Nanobody substitutions against a DUF1934 family protein

A phenylalanine on one strand of the target, surrounded by leucines and tyrosines, marked a hydrophobic binding site with glutamates and histidines around its edge. The target was a DUF1934 family protein from Carnobacteriaceae, possibly a single domain of it, and the binder was a nanobody. Every structure and binding outcome described here came from computation, not from experiment.

Target sequence: MRKVKINFISTIKQENVLKVKKEYIGHLIEKNHCYYLRYKDAEYGKVTVKYDKVTHTITCLWENHHVKRMVFSMEYVTEMLYQLPQSHLLLDVHTMMLNVDIFEDLLKKIVFAYQLKEKDDIFGEYTIQYDIRPC

Starting nanobody: QVQLVQSGGGLVQAGGSLRLSCAASVRLPSLALLGWYRQAPGKQRELVADITSSGITNYADSGKGRFTISRDNAKNTVYLQMNRLKPEDTAVYYCHAVDLSSRFKDAWGQGTQVTVSS

Here is the predicted structure of the unmutated complex.
């Protein structure tokens, strides 16, 4: 477990463009071909970002969110479950780009882009970037 | 954040009808889910109905067969038509939207009182 500084950038394109930038102090864990980035967000609680080197997939987990889990893969479409009291929304996640920079066994950067879709309807395009530094 | 402005509540006798309206600050097709919840005194907020951007509807059992959710994209408004109202339908009704452009946050209308007298 290593303490890290995390720069987070989220770009959301729908009708308008929204960019969110945040900075966190968190931990980086390497175990069994996987990297785990863990931090706490003021709104979403504990966040885990897992990169699996074997499958080339990203898994995001949020403690306090309508969306508990998302999976990103260049090889197949995944599903996002948006949970509500007595209801839910299922959307398809189409991963358009997934790049990971590892230098000397340290996870340095994660960038991925995706679309959320219901059938043929696209709700927007999303780009997520993590820059990670030892601290 | 999406703003949701409600209208259409009030007092009605049992067996009557009301139509609730909710105007959105963004175009309705950009909202992944639109819906109505209600909260009676001393109870938890509960789903009444919701509708996806593609038009798929979901109704809670309490209003099934009596309530209809619909949307009018040209008027930027979602509706709840409530027929054959019962005293147990008395509650504050809230419009709700899922806006995927706000880091997956949802939005709520201000609420409107519906009172059904016997």
């Amino acid at each position: 477990m290593r303490k890290v500084k995390i720069n987070f950038i989220s770009t959301i394109k729908q009708e308008n463009v929204l960019k969110v930038k945040k900075e966190y102090i968190g931990h980086l864990i390497e175990k069994n071909h996987c990297y785990y980035l863990r931090y706490k967000d003021a709104e979403y609680g504990k966040v885990t970002v897992k990169y699996d080197k074997v499958t080339h997939t990203i898994t995001c987990l949020w403690e306090n969110h309508h969306v508990k889990r998302m999976v990103f893969s260049m090889e197949y479409v995944t599903e996002m479950l948006y949970q509500l009291p007595q209801s839910h929304l299922l959307l398809d996640v189409h991963t358009m780009m997934l790049n990971v920079d590892i230098f000397e066994d340290l996870l340095k950067k994660i960038v991925f882009a995706y679309q959320l879709k219901e059938k043929d309807d696209i709700f927007g395009e999303y780009t997520i970037q993590y820059d990670i530094r030892p601290c | 954040q999406v703003q949701l402005v409600q209208s259409g509540g009030g007092l009605v006798q049992a067996g009557g009808s009301l139509r609730l309206s909710c105007a959105a600050s963004v175009r309705l097709p950009s909202l992944a889910l639109l819906g109505w919840y209600r909260q009676a005194p001393g109870k938890q907020r509960e789903l009444v109905a919701d509708i996806t951007s593609s038009g798929i509807t979901n109704y809670a059992d309490s209003g099934k067969g009596r309530f209809t959710i619909s949307r009018d994209n040209a008027k930027n408004t979602v509706y709840l038509q409530m027929n054959r109202l019962k005293p147990e339908d008395t509650a504050v009704y809230y419009c709700h939207a899922v806006d995927l452009s706000s880091r997956f946050k949802d939005a709520w209308g201000q609420g409107t009182q519906v009172t059904v007298s016997s």

Residues are numbered sequentially along each chain, not by an antibody scheme. The nanobody laid its three binding loops, CDR1, CDR2 and CDR3, around that phenylalanine, the target's Phe123, and across neighbouring strands. Its framework met the target near Gln86. Each trial altered the best design so far and was compared with it.

The first trial put phenylalanine in place of Ser30 in CDR1, whose backbone formed a hydrogen bond with the target's Gln14. The substitution was predicted to be advantageous and was kept. The backbone bond survived, and the ring lay against the target's Gln14 and Glu15. Even polar side chains have hydrocarbon stems, which serine was probably too short to cover.

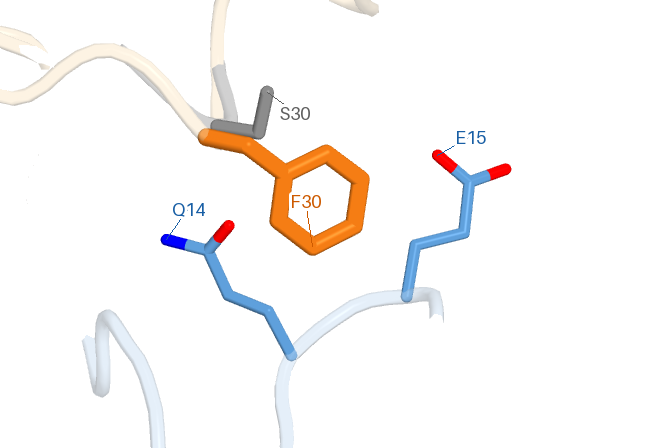
Phenylalanine (orange) in place of Ser30 (gray), with the target's Gln14 and Glu15 (blue). Each close-up shows one of several predicted models, with close polar atoms joined by dashes; the description keeps to bonds found in a majority of the models.

Three substitutions followed together: proline in place of Ala32 in CDR1, arginine in place of Thr52 in CDR2, and tyrosine in place of Ser102 in CDR3. Ala32 had rested on the target's Phe123, Thr52 had hydrogen-bonded to its Glu118, and Ser102 had lacked a steady partner. This design scored above its parent, and all three were carried forward. Pro32 touched the target's Leu89 and Leu91 as well as Phe123, Arg52 formed a salt bridge with Glu118, and Tyr102 covered Leu18 and Val20. Added hydrophobic burial and charge pairing were both plausible causes, but the trial could not separate them.

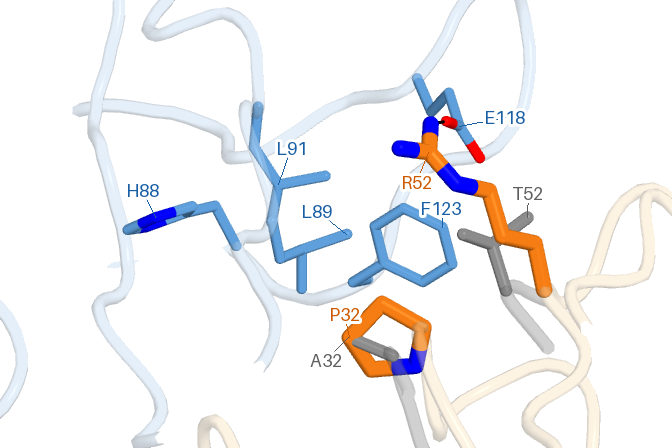
Proline in place of Ala32 and arginine in place of Thr52, with the target's Leu89, Leu91, Glu118 and Phe123.

The next trial combined asparagine in place of Phe30 with two CDR3 substitutions, phenylalanine in place of Arg103 and asparagine in place of Asp106. Phe30 lay on the target's Gln14 and Glu15. Arg103 paired with its Asp41 and Glu43, close to the like-charged Lys22, while Asp106 bonded to His66 and, through its backbone, to Tyr82. The set was predicted to be tolerated, without gain, and was not adopted. Phe103 kept only a contact with the target's Tyr44, while Asn30 bonded to Glu15 and Asn106 to both His66 and Tyr82. New hydrogen bonds and relief from repulsion may have offset the lost salt bridges.

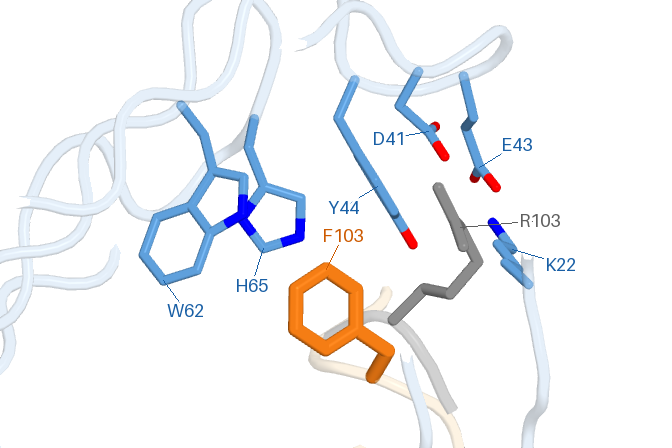
Phenylalanine in place of Arg103, with the target's Lys22, Asp41, Glu43, Tyr44 and His65.

Aspartate was then tried in place of Phe104, a CDR3 residue nestled among the target's His65, Met80, Leu116 and Tyr126, with a backbone bond to Tyr82. The variant scored below the best design so far. Asp104 held no lasting contact, and neighbouring Arg103 lost its salt bridge to the target's Glu43. A short, charged side chain was probably a poor occupant for this largely nonpolar pocket.

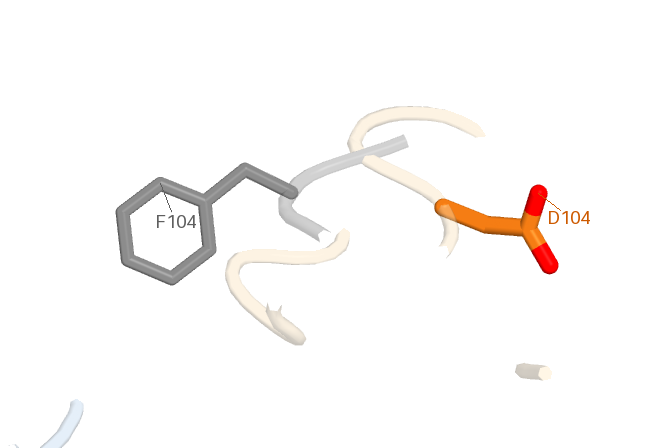
Aspartate in place of Phe104, with the old binder laid onto the new pose and no target residue near enough to draw.

Histidine in place of Phe30 changed the ring lying on the target's Gln14 and Glu15. The predicted result was neutral, so phenylalanine stayed. His30 touched Glu15 and hydrogen-bonded to it, perhaps compensating for the lost packing on Gln14.

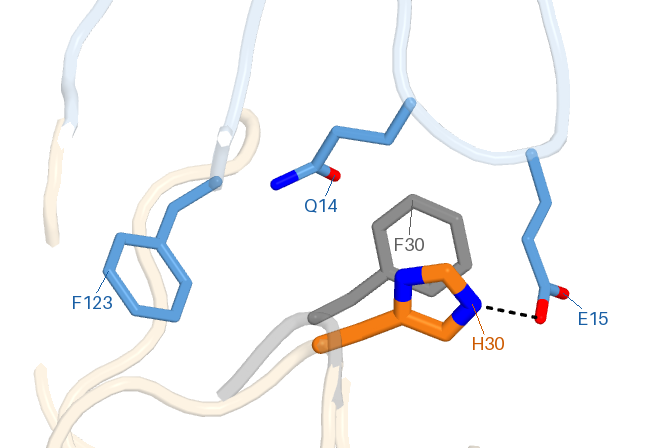
Histidine in place of Phe30, with the target's Gln14, Glu15 and Phe123.

Another trial put asparagine in place of Phe30, together with valine in place of Leu100 and leucine in place of Ser101 in CDR3. Phe30 covered the target's Gln14 and Glu15, Leu100 spanned its Tyr82, Leu116 and Phe123 with a backbone bond to Tyr126, and Ser101 only grazed Ile12 and Gln14. The combination was predicted to be damaging. Asn30 bonded to Glu15 and Leu101 pressed on Ile12 and Gln14, but Val100 no longer reached Tyr82 or Phe123. The shorter valine was a reasonable suspect, though it was never tested alone.

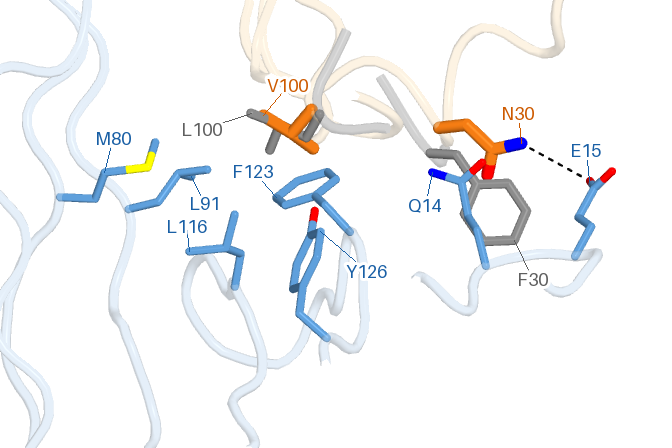
Valine in place of Leu100 and asparagine in place of Phe30, with the target's Gln14, Glu15, Leu116, Phe123 and Tyr126.

Arginine in place of Ser101 lengthened a side chain that had just brushed the target's Ile12 and Gln14. This design scored below the best so far. Arg101 leaned on Gln14, while the binder's Phe30 lost its packing there and Pro32 lost the target's Leu91. A bulky residue at this spot may have crowded CDR1.

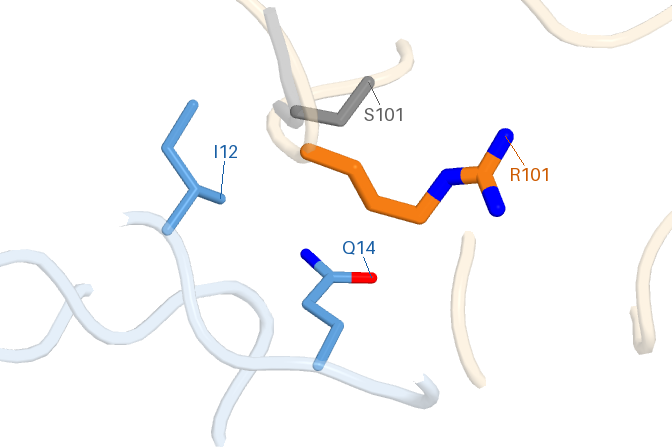
Arginine in place of Ser101, with the target's Ile12 and Gln14.

Valine was next put in place of Pro32, which sat against the target's Leu89, Leu91 and Phe123. The prediction was severely damaging. Val32 retained Leu89 and Phe123 but missed Leu91. So small a contact change hardly accounted for the loss, and proline's rigid ring may also have been holding CDR1 in shape.

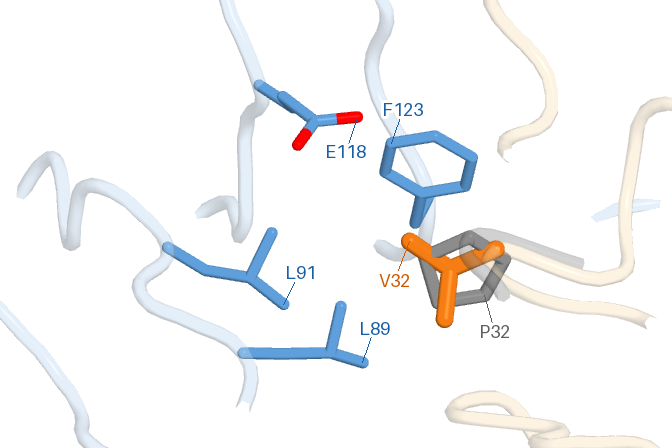
Valine in place of Pro32, with the target's Leu89, Leu91, Glu118 and Phe123.

Tyrosine in place of Phe30 added a hydroxyl to the ring covering the target's Gln14 and Glu15. It scored level with the best design so far and was not retained. The same two contacts persisted, and the hydroxyl found no evident partner.

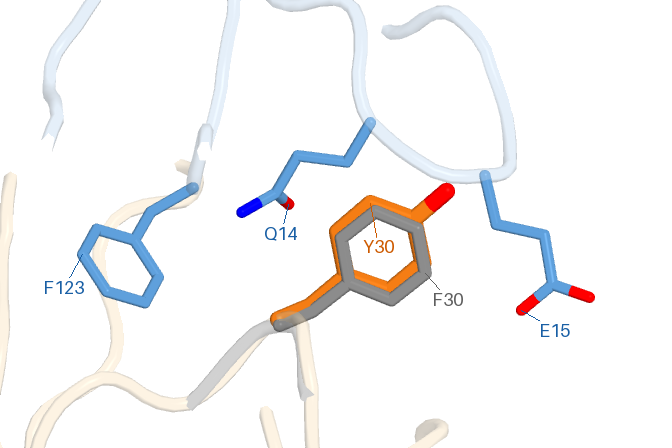
Tyrosine in place of Phe30, with the target's Gln14, Glu15 and Phe123.

Proline in place of Leu100 altered the residue bridging the target's Tyr82, Leu116 and Phe123. The variant scored far below the best design so far. Pro100 kept Phe123 and the backbone bond to Tyr126 but lost the other two, and the binder's Phe104 came away from Tyr126. Proline probably filled the space poorly and constrained CDR3 unfavorably.

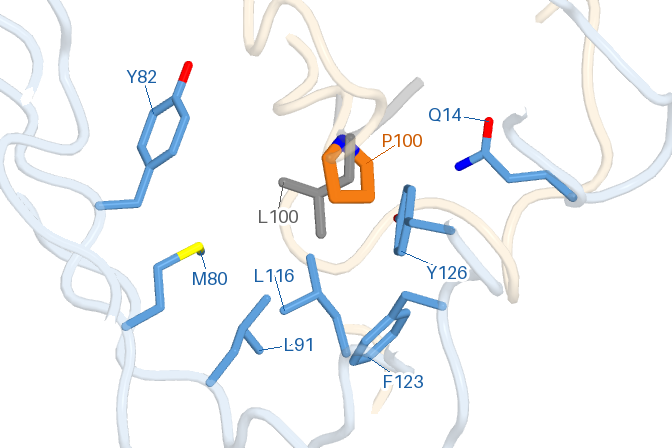
Proline in place of Leu100, with the target's Tyr82, Leu116, Phe123 and Tyr126.

A further trial put isoleucine in place of Phe104, in the pocket lined by the target's His65, Met80, Leu116 and Tyr126. This was predicted to be tolerated, though it earned no place in the design. Ile104 rested on the target's Tyr82 and made a backbone bond to His65. Set beside the aspartate result, this suggested that nonpolar character mattered more here than an aromatic ring.

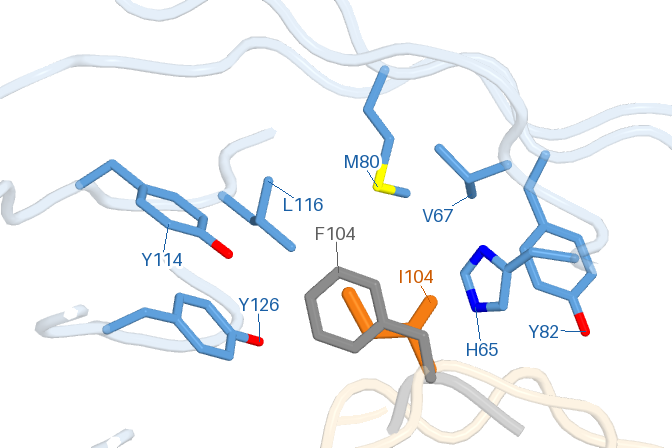
Isoleucine in place of Phe104, with the target's His65, Met80, Tyr82, Leu116 and Tyr126.

Lysine was tried in place of Leu100, again amid the target's Tyr82, Leu116 and Phe123. It was predicted to be strongly damaging. Lys100 touched the target's Gln14 and Phe123 and bonded to the Phe123 backbone, leaving Tyr82 and Leu116. One new hydrogen bond probably could not repay the cost of bringing a charge into hydrophobic surroundings.

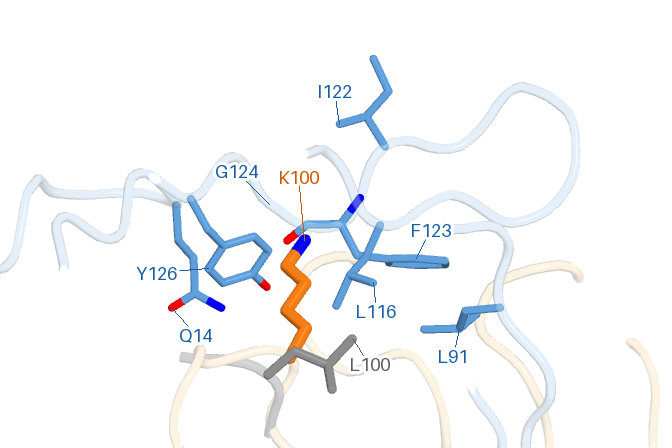
Lysine in place of Leu100, with the target's Gln14, Leu116, Phe123 and Tyr126.

Aspartate in place of Ser53 in CDR2 came together with aspartate in place of Leu100 and alanine in place of Asp106. Ser53 and Leu100 had both touched the target's Phe123, and Asp106 had bonded to its His66. The design scored far below the best so far. No reliable bound arrangement emerged, so new contacts could not be assigned. Two added negative charges near Phe123 and the acidic Glu118 were a possible cause, but neither was isolated.

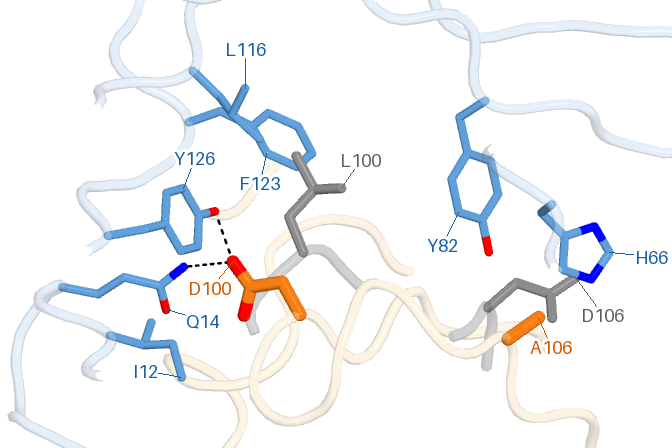
Aspartate in place of Leu100 and alanine in place of Asp106, with the target's His66, Tyr82, Leu116 and Phe123.

Glycine in place of Asp106 removed the side chain that bonded to the target's His66. The substitution was predicted to be tolerated, and aspartate remained for lack of any gain. Only the backbone bond to the target's Tyr82 was left, implying that the aspartate side chain had contributed little overall.

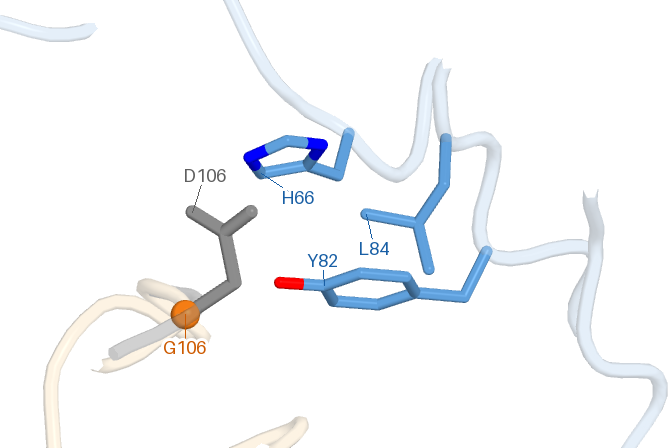
Glycine in place of Asp106, with the target's His66, Tyr82 and Leu84.

The following trial joined serine in place of Leu31 in CDR1 with phenylalanine in place of Tyr102 and arginine in place of Lys105 in CDR3. Leu31 had skimmed the target's Phe123, Tyr102 had covered its Leu18 and Val20, and Lys105 had paired with Glu43. The variant scored about the same and was set aside. Each new residue reproduced its predecessor's contacts, probably because the ring and the positive charge were conserved and position 31 was peripheral.

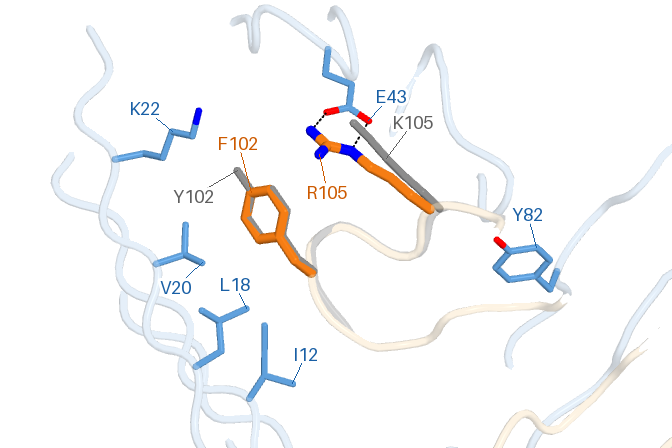
Phenylalanine in place of Tyr102 and arginine in place of Lys105, with the target's Leu18, Val20 and Glu43.

Glycine was put in place of Arg52, the salt-bridge partner of the target's Glu118. This too was predicted to be tolerated, and the design stayed as it was. Gly52 made no steady contact, but the binder's Ser53 picked up a hydrogen bond to Glu118. The salt bridge thus seemed dispensable, hinting that the earlier triple substitution owed more to Pro32 or Tyr102.

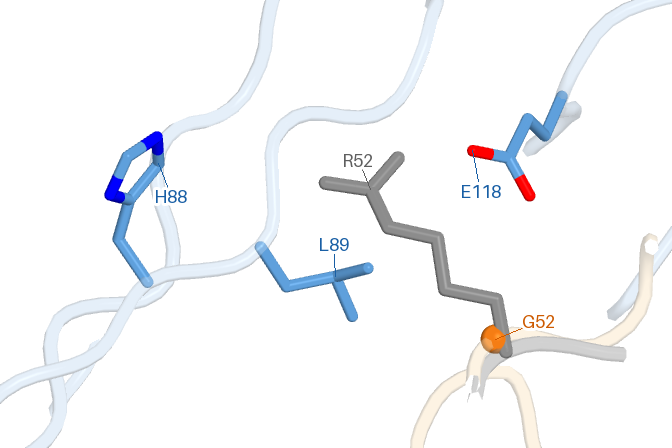
Glycine in place of Arg52, with the target's His88, Leu89 and Glu118.

Glutamate in place of Asp106 lengthened by one carbon the side chain bonded to the target's His66. It scored above the best design so far and was adopted. Glu106 kept that bond and also reached the target's Leu84, although the backbone bond to Tyr82 disappeared. Elsewhere, the binder's Phe104 gained packing on Tyr82 and framework Arg45 gained a backbone bond to Gln86, while Leu100 lost Tyr82 and Leu116. The extra reach may have allowed a better overall seating.

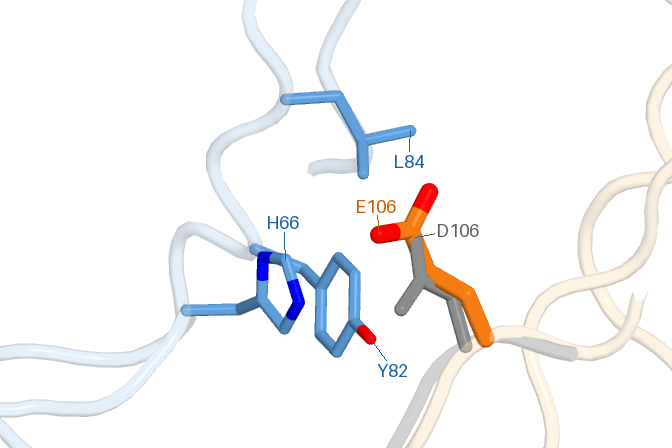
Glutamate in place of Asp106, with the target's His66, Tyr82 and Leu84.

Leucine was then tried in place of Pro32, against the target's Leu89, Leu91 and Phe123. The substitution was predicted to be highly damaging. Leu32 touched all three, so those contacts did not explain the result, although the binder lost hydrogen bonds to the target's Ser87 and Asp121. As with valine, the loss of proline's compact, rigid shape was a plausible cause.

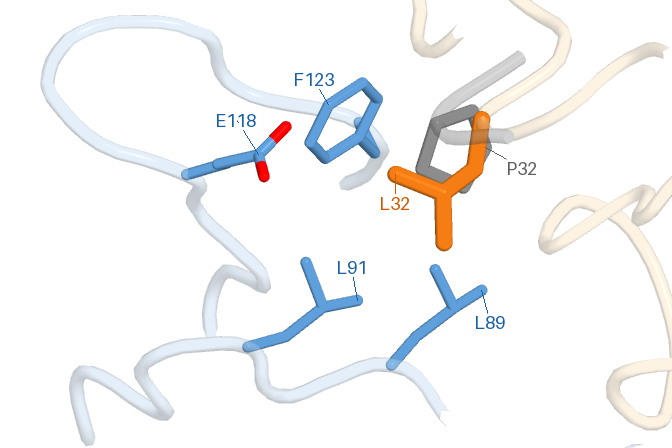
Leucine in place of Pro32, with the target's Leu89, Leu91, Glu118 and Phe123.

The best design overall therefore carried Phe30, Pro32, Arg52, Tyr102 and Glu106. It scored far above the starting nanobody, and its interface was predicted with confidence.

Final nanobody: QVQLVQSGGGLVQAGGSLRLSCAASVRLPFLPLLGWYRQAPGKQRELVADIRSSGITNYADSGKGRFTISRDNAKNTVYLQMNRLKPEDTAVYYCHAVDLSYRFKEAWGQGTQVTVSS

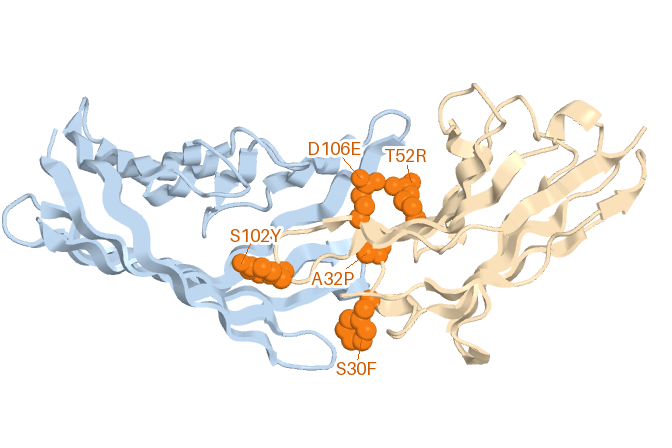
The whole final complex, with the target pale blue, the binder pale orange and side chains that differ from the start as orange spheres.

For this target, the predictions favored a closely fitted hydrophobic centre: proline at binder position 32 against the target's Leu89, Leu91 and Phe123, leucine at 100 beside Phe123, and phenylalanine or isoleucine at 104 near Tyr82. Around it, they favored a ring at 30 against the target's Glu15, a small residue at 101, and glutamate at 106 reaching His66 and Leu84. Either aromatic residue tried at 102 appeared to suit the target's Leu18 and Val20, while the salt bridges from binder positions 52 and 103 seemed replaceable. The substitutions to avoid, by these predictions, were valine or leucine at 32, proline or a charge at 100, arginine at 101 and aspartate at 104.